Editing a nanobody against a cyanobacterial SH3 domain-containing protein

A tryptophan in a loop is the most distinctive residue of this site, offering a broad aromatic face for a binder to surround. It belongs to the target, an SH3 domain-containing protein from Cyanophyceae, whose sequence here may cover just one domain. The binder is a nanobody (VHH). All structures and effects on binding are computed, and none has been tested by experiment.

Target sequence: MPLRSSWLTKLGLVTLTIVSSFAIHSAVDAQARPWYRARCSFYGQNQPQASSIGCSVSQTSTRIVIEWDDGIVTTLELGWDGVWRSLPSQAGAQVNYYAASGEVAQVEIFSGPGQGLISINP

Starting nanobody: QVQLVESGGGLVQAGGSLRLSCAASGRNLNILMMGWFRQAPGKEREFVAVVYVETGRTDYAHSVKGRFTISRDNAKNTVYLQMNSLKPEDTAVYYCAVKVLGSDGKYHPYWGQGTQVTVSS

Predicted complex (target, then binder):
């Protein structure tokens, strides 16, 4: 699968982190969900402005897959140590869920090529 | 609430093979991961291999990659560790472990009592 160098690398080294207080839930609400459609936004380390496009999301208690409509795939897996990590990079991540639905609300990836914040609006 | 029974350990010469097995039983099991860890004398317990129940994906410590294979019997909640090309540095107590999603919504580890693997030169 080709790695996609998105337009995000052209904007310099500015990190923006957006945290929504309404979307916080523990991993204990990470119930399996079949694929569902959403709008996904990405706020990269070097990207002061979000990219928002359609996406398909699949989630289980140990795995989250986001297929972005531009062909990028984000994959996260819960490790034995209770830490989510992006694959294949193994970068640490945090996952937050909507309280009402249990659907993934945010993914923050802490390092590597995918570092940044993903917001998911079903 | 989860019982783990390990078997298959023993003494083997370097270059040899062993197969460990671990059967998990209990009520209302929602096992997320099954794995193997090991602890040599005077060392911390270290990760060896894991299989993710829902996807079948596996992962390995670098020191065993290519020599050890973890696998799972879908019908029996049983995990195996096939250990090939064994080296003296593989000598350790091997622990089966599972991580379960409890009814409290929390992740709970359960550990076997361990089985000794000794690799002689």
């Amino acid at each position: 699968m080709p790695l996609r160098s998105s337009w995000l690398t052209k904007l310099g080294l500015v990190t923006l982190t957006i945290v929504s207080s309404f979307a916080i839930h523990s991993a204990v609400d990470a119930q399996a969900r079949p694929w569902y459609r959403a709008r996904c936004s990405f706020y990269g380390q070097n990207q002061p402005q979000a990219s928002s496009i359609g996406c398909s999301v699949s989630q289980t208690s140990t795995r989250i897959v986001i297929e972005w409509d531009d062909g990028i795939v984000t994959t996260l897996e819960l490790g034995w140590d209770g830490v989510w990590r992006s694959l294949p990079s193994q970068a640490g991540a945090q996952v937050n869920y909507y309280a009402a639905s249990g659907e993934v609300a945010q993914v923050e990836i802490f390092s590597g090529p995918g570092q940044g914040l993903i917001s998911i609006n079903p | 609430q989860v019982q783990l029974v390990e078997s298959g350990g023993g003494l083997v010469q370097a270059g040899g093979s062993l197969r460990l097995s671990c059967a998990a039983s209990g009520r209302n099991l929602n096992i997320l991961m099954m794995g193997w860890f090991r602890q040599a004398p005077g060392k911390e317990r270290e990760f060896v291999a894991v299989v993710y129940v829902e996807t079948g994906r596996t992962d390995y410590a670098h020191s065993v990659k290519g020599r050890f294979t973890i696998s799972r019997d879908n019908a029996k909640n049983t995990v195996y560790l096939q250990m090939n090309s064994l080296k003296p540095e593989d000598t350790a107590v091997y622990y089966c472990a599972v991580k379960v999603l409890g009814s409290d919504g929390k992740y709970h580890p359960y550990w076997g009592q361990g089985t000794q693997v000794t690799v002689s030169s």

Numbering runs sequentially along each chain and follows no antibody scheme. At the start, binder Met33, Phe37, Ala97 and Lys99 gather around target Trp80, while binder Tyr107 lies against target Leu78. Binder Leu32 and Glu54 meet the target's Thr60 to Thr62 stretch, and binder Tyr52 and Arg57 meet its Glu77. Each mutant carries edits to the best nanobody so far, called the template, and is compared with it.

1. With p.Glu54Lys + p.Asp59Asn, both in CDR2, predicted affinity is far lower. In the template, binder Glu54 rests against target Thr60 and hydrogen-bonds to it, while binder Asp59 only grazes target Gln90. The mutant cannot be placed reliably on the target, so its contacts are unknown. Reversing the charge of a hydrogen-bonding residue is the likelier cause, although the edits are not tested apart. The template stays.

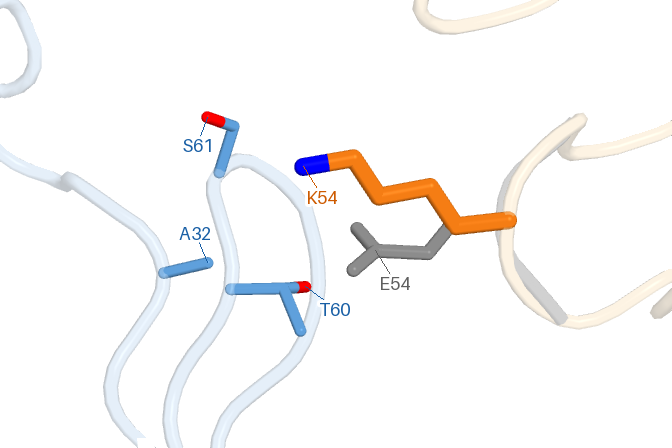
Edit p.Glu54Lys is laid onto the template's pose near target Ala32, Thr60 and Ser61, with the old side chain gray, the new one orange and target residues blue. Throughout, dashed lines are the polar contacts of just the one model drawn; a bond that most other predictions lack is treated as absent in the text.

2. The CDR1 edit p.Leu32Met is predicted to destabilize the complex greatly. The leucine sits against Ser61 and Thr62 in a target loop, and with methionine no dependable binding arrangement emerges. Both are hydrophobic, but methionine is longer, unbranched and more flexible, so shape may matter here as well as polarity. Leucine is retained.

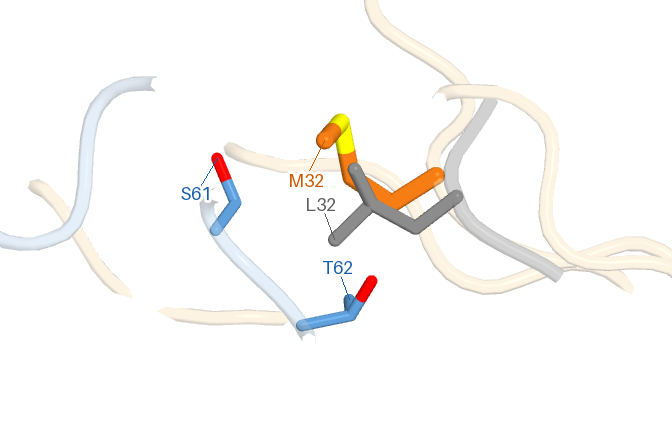
Edit p.Leu32Met is shown beside target Ser61 and Thr62.

3. For p.His108Tyr in CDR3, the predicted effect is positive. Neither ring keeps a lasting contact with the target. Elsewhere, binder Arg57 no longer sits near the like-charged target Arg63, but the contacts at the edited position do not explain the gain. An indirect effect on loop shape is possible. This mutant becomes the template.

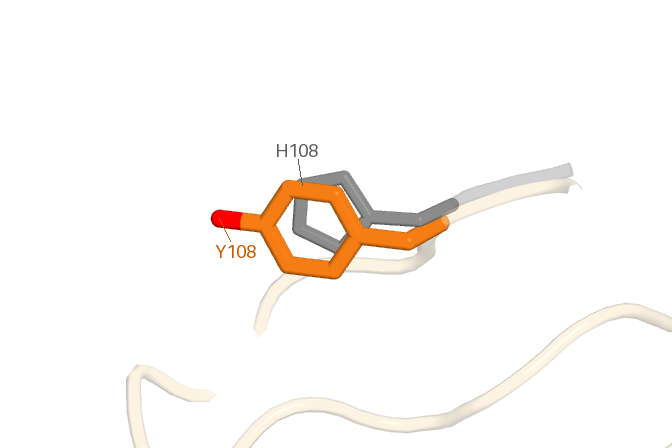
Edit p.His108Tyr is shown with no target residue near enough to draw.

4. Predicted affinity is much higher after p.Lys99Leu in CDR3. The lysine lies along target Trp80 and hydrogen-bonds to its backbone. Leucine gives up that bond but touches target Leu78 as well as Trp80, and the nanobody settles into a new position. Binder Val50 now reaches target Trp80, and binder Tyr107 reaches target Gly82. In exchange, binder Leu32 leaves target Thr62, binder Tyr52 loses target Glu77 and its bond to the target's Leu78 backbone, and binder Arg57 again approaches target Arg63. A compact nonpolar side chain probably suits this hydrophobic patch better than a charge, which is costly to shield from water. The edit is carried forward.

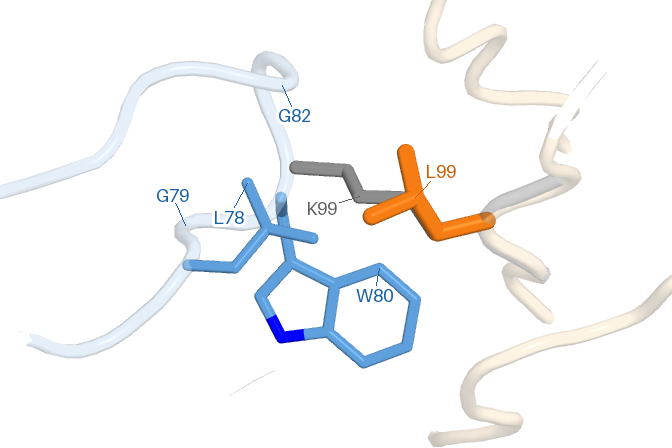
Edit p.Lys99Leu is shown among target Leu78, Gly79, Trp80 and Gly82, with the old binder laid onto the new pose.

5. Together, p.Arg57Ile + p.Pro109Thr are predicted to stabilize the complex. In CDR2, the arginine forms a salt bridge with target Glu77 but lies near the positive target Arg63, and isoleucine gives up both attraction and repulsion. In CDR3, the proline only brushes target Trp80, whereas threonine hydrogen-bonds to that residue's backbone. Binder Leu101 also gains contact with target Val28, and binder Tyr107 with target Ala27. The new bond and the relief of repulsion may both help, but neither edit can be credited alone. Both enter the template.

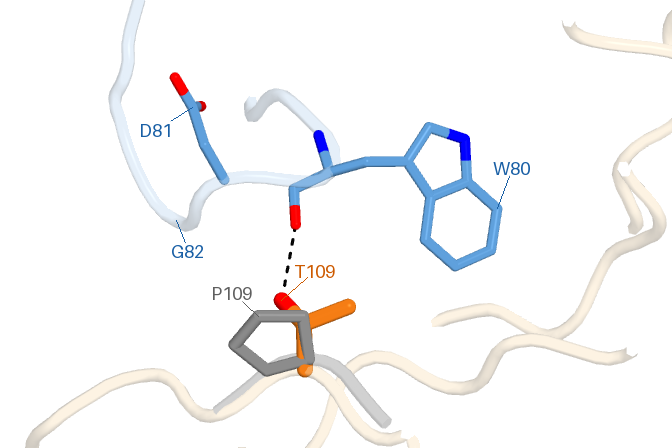
Edit p.Pro109Thr is shown near target Trp80, Asp81 and Gly82.

6. The predicted effect of p.Tyr107Leu in CDR3 is strongly negative. The tyrosine lies against target Ala27, Leu78 and Gly82 and hydrogen-bonds to target Trp84. Of these partners, leucine keeps only Leu78 and Gly82. The nanobody also moves, parting binder Glu54 from target Ala32 and binder Leu101 from target Ala27. Leucine lacks the ring's reach and the hydroxyl, which may help hold the wider interface in register. The template is unchanged.

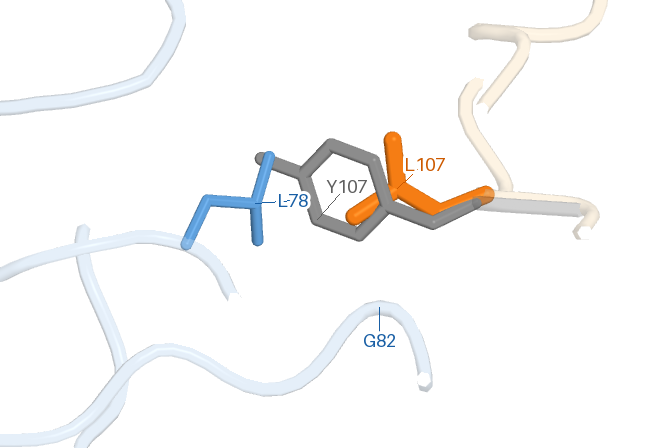
Edit p.Tyr107Leu is shown by target Leu78 and Gly82, with the old binder laid onto the new pose.

7. Predicted affinity stays about the same with p.Val98Ile in CDR3. Valine and isoleucine alike only skim target Trp80. Although the neighboring binder residues press on that tryptophan, an extra carbon here apparently finds little to cover. The template keeps valine.

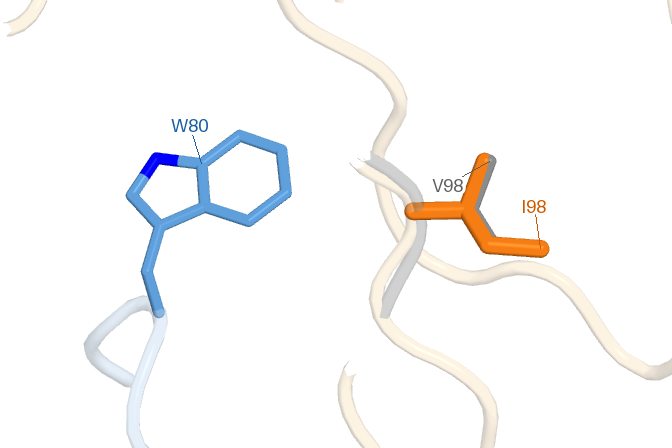
Edit p.Val98Ile is shown next to target Trp80.

8. In CDR2, p.Glu54Gln has an essentially neutral predicted effect. By now the glutamate contacts target Gln31, Ala32 and Thr60, with hydrogen bonds to the target's Ala32 and Ser61 backbones and its Ser61 side chain. Glutamine still touches target Ala32 and Thr60 and bonds to the backbones of target Ala30 and Ser61. This suggests that length and hydrogen-bonding ability matter more here than negative charge. The edit is not adopted.

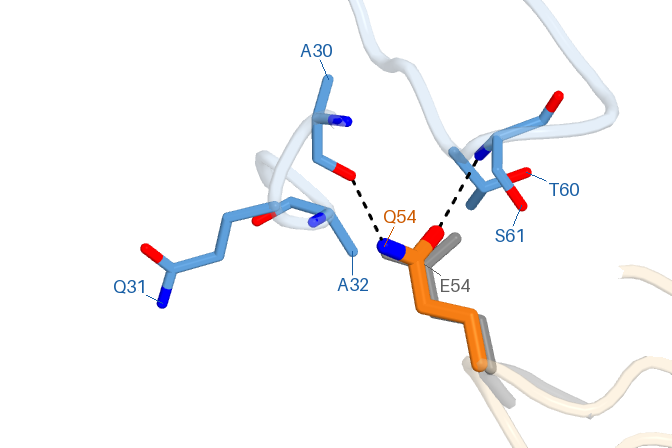
Edit p.Glu54Gln is shown with target Ala30, Gln31, Ala32, Thr60 and Ser61.

9. The CDR3 pair p.Leu101Val + p.Tyr107Phe gives lower predicted affinity. Binder Leu101 rests on Ala27 and Val28 in a target loop, which the shorter valine hardly reaches. Phenylalanine stays against target Leu78 and Gly82, but it loses target Ala27 and has no hydroxyl to bond with target Trp84. Either trimmed side chain could account for the decline, and neither is kept.

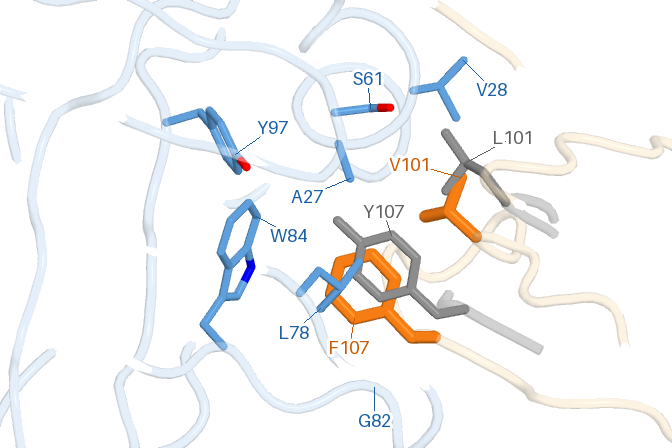
Edits p.Leu101Val + p.Tyr107Phe are shown with target residues including Ala27, Val28, Leu78, Gly82 and Trp84.

10. At the same CDR3 tyrosine, p.Tyr107Lys is predicted to destabilize the complex. Lysine preserves contact with target Leu78 and Gly82, presumably through its hydrocarbon stem, but loses target Ala27 and the bond to target Trp84. Binder Leu101 also comes away from target Ala27 and Val28. Leucine, phenylalanine and lysine all miss the same partners, suggesting that this position uses ring and hydroxyl together. Tyrosine remains.

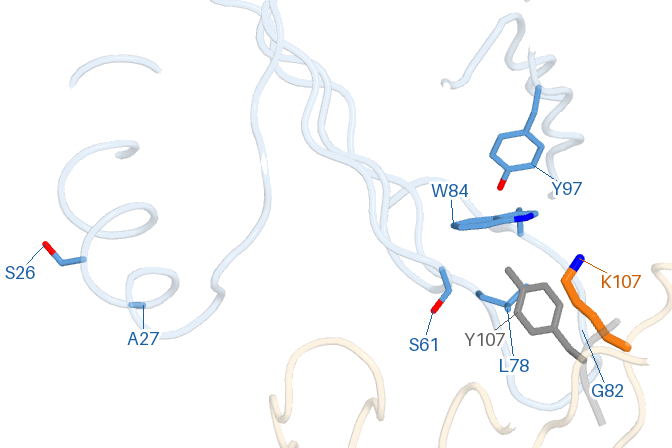
Edit p.Tyr107Lys is shown with target residues including Ala27, Leu78, Gly82 and Trp84.

11. For p.Tyr52Trp + p.Leu101Met, the predicted effect is negative. In CDR2, tryptophan touches target Thr62 just as tyrosine does. In CDR3, methionine fails to keep leucine's hold on target Ala27 and Val28, and binder Tyr107 also loses target Ala27. The lost contacts point toward the methionine, though a cost from the larger ring cannot be excluded. Both edits are dropped.

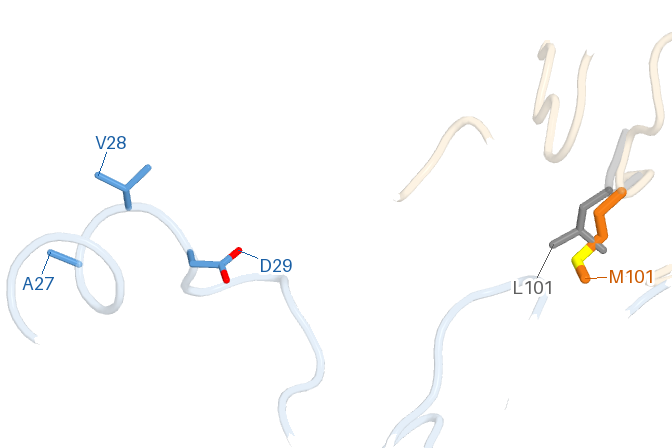
Edit p.Leu101Met is shown near target Ala27, Val28 and Asp29.

12. Predicted affinity is lower with p.Ala97Leu + p.Gly105Pro, both in CDR3. Leucine contacts target Trp80 as alanine does, while proline loses glycine's faint touch on target Ser26 and Ala27. The nanobody is displaced, separating binder Glu54 from target Ala32 and binder Leu101 from target Ala27. Extra bulk beside the tryptophan could push it aside, or proline could reshape the loop. The template stands.

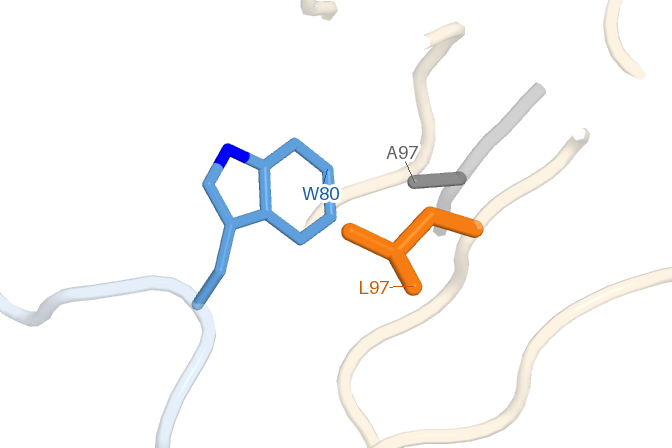
Edit p.Ala97Leu is shown beside target Trp80.

13. The mutant p.Gly105Leu + p.Thr109Arg, also in CDR3, is predicted to destabilize the complex. Leucine finds no stable partner where glycine grazes the target. Arginine lies against target Trp80 but lacks threonine's bond to its backbone. Again binder Glu54 loses target Ala32, and binder Leu101 loses target Ala27. Trading a short hydrogen-bonding side chain for a long charged one plausibly contributes, but its share is not isolated. Neither edit is carried forward.

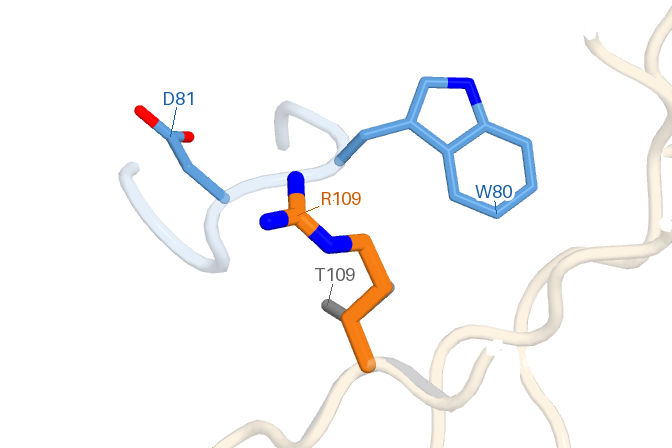
Edit p.Thr109Arg is shown by target Trp80 and Asp81, with the old binder laid onto the new pose.

14. With p.Leu99Tyr + p.Leu101Phe in CDR3, predicted affinity is far lower. In the template, binder Leu99 fits against target Leu78 and Trp80, and binder Leu101 against target Ala27 and Val28. The mutant yields no trustworthy model of the complex from which to read new contacts. One or both rings may be too large for spaces that suit leucine. Both leucines stay.

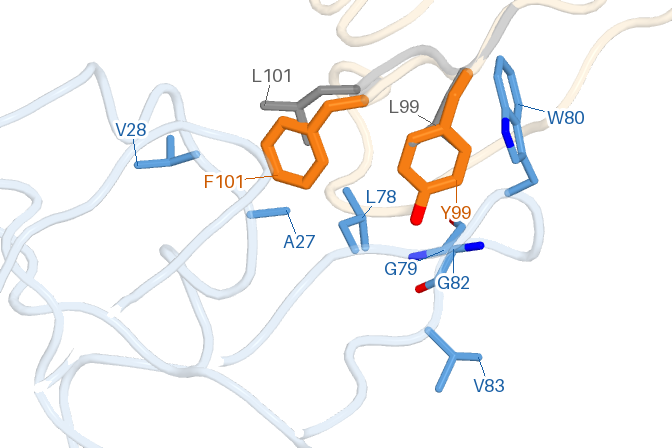
Edits p.Leu99Tyr + p.Leu101Phe are laid onto the template's pose near target residues including Ala27, Val28, Leu78 and Trp80.

15. The CDR3 edit p.Gly105Ile leaves predicted affinity essentially unchanged. Glycine scarcely meets target Ser26 and Ala27. Isoleucine makes fuller contact with that alanine, but binder Leu101 loses it, so one contact may simply replace another. Glycine thus appears dispensable, which hints that the earlier paired edits involving this position suffer from more than its removal. The template is kept.

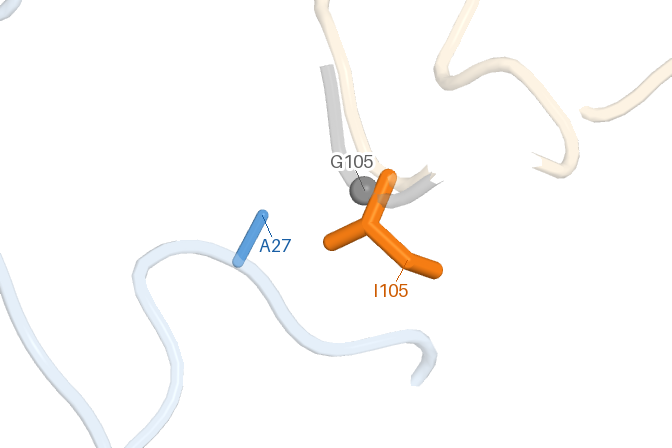
Edit p.Gly105Ile is shown next to target Ala27.

The best design overall is mutant 5, which carries p.Arg57Ile + p.Lys99Leu + p.His108Tyr + p.Pro109Thr relative to the start. Its predicted affinity is far higher than the starting nanobody's, and its interface is modeled with confidence.

Final nanobody: QVQLVESGGGLVQAGGSLRLSCAASGRNLNILMMGWFRQAPGKEREFVAVVYVETGITDYAHSVKGRFTISRDNAKNTVYLQMNSLKPEDTAVYYCAVLVLGSDGKYYTYWGQGTQVTVSS

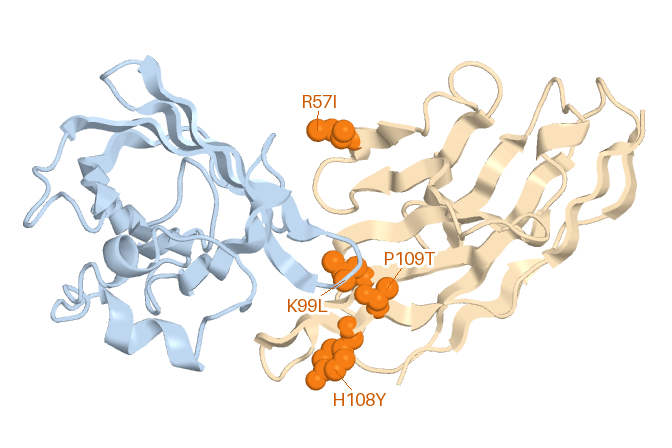
The whole final complex is shown with the target pale blue, the binder pale orange and the side chains that differ from the start as orange spheres.

The predictions favor a nonpolar cradle for target Trp80, built from binder Met33, Phe37, Val50, Ala97 and Leu99, with binder Thr109 bonding to the tryptophan's backbone. Leucine at binder position 99, which also covers target Leu78, brings the largest predicted gain. Nearby, they favor tyrosine at binder position 107, for its packing and its bond to target Trp84, and leucine at 101 against target Ala27 and Val28. Along the target's Thr60 to Thr62 stretch, they favor leucine at binder position 32 and glutamate or glutamine at 54, with binder Tyr52 and Thr55 alongside. Binder Tyr108 is favored without a clear contact explanation, and binder Ile57 is supported only in company with Thr109.

The predictions argue against methionine at binder position 32, lysine at 99, and leucine or lysine at 107. On the weaker evidence of paired edits, they also discourage a positive charge at 54 or 109, extra bulk at 97 or 99, and replacing the leucine at 101.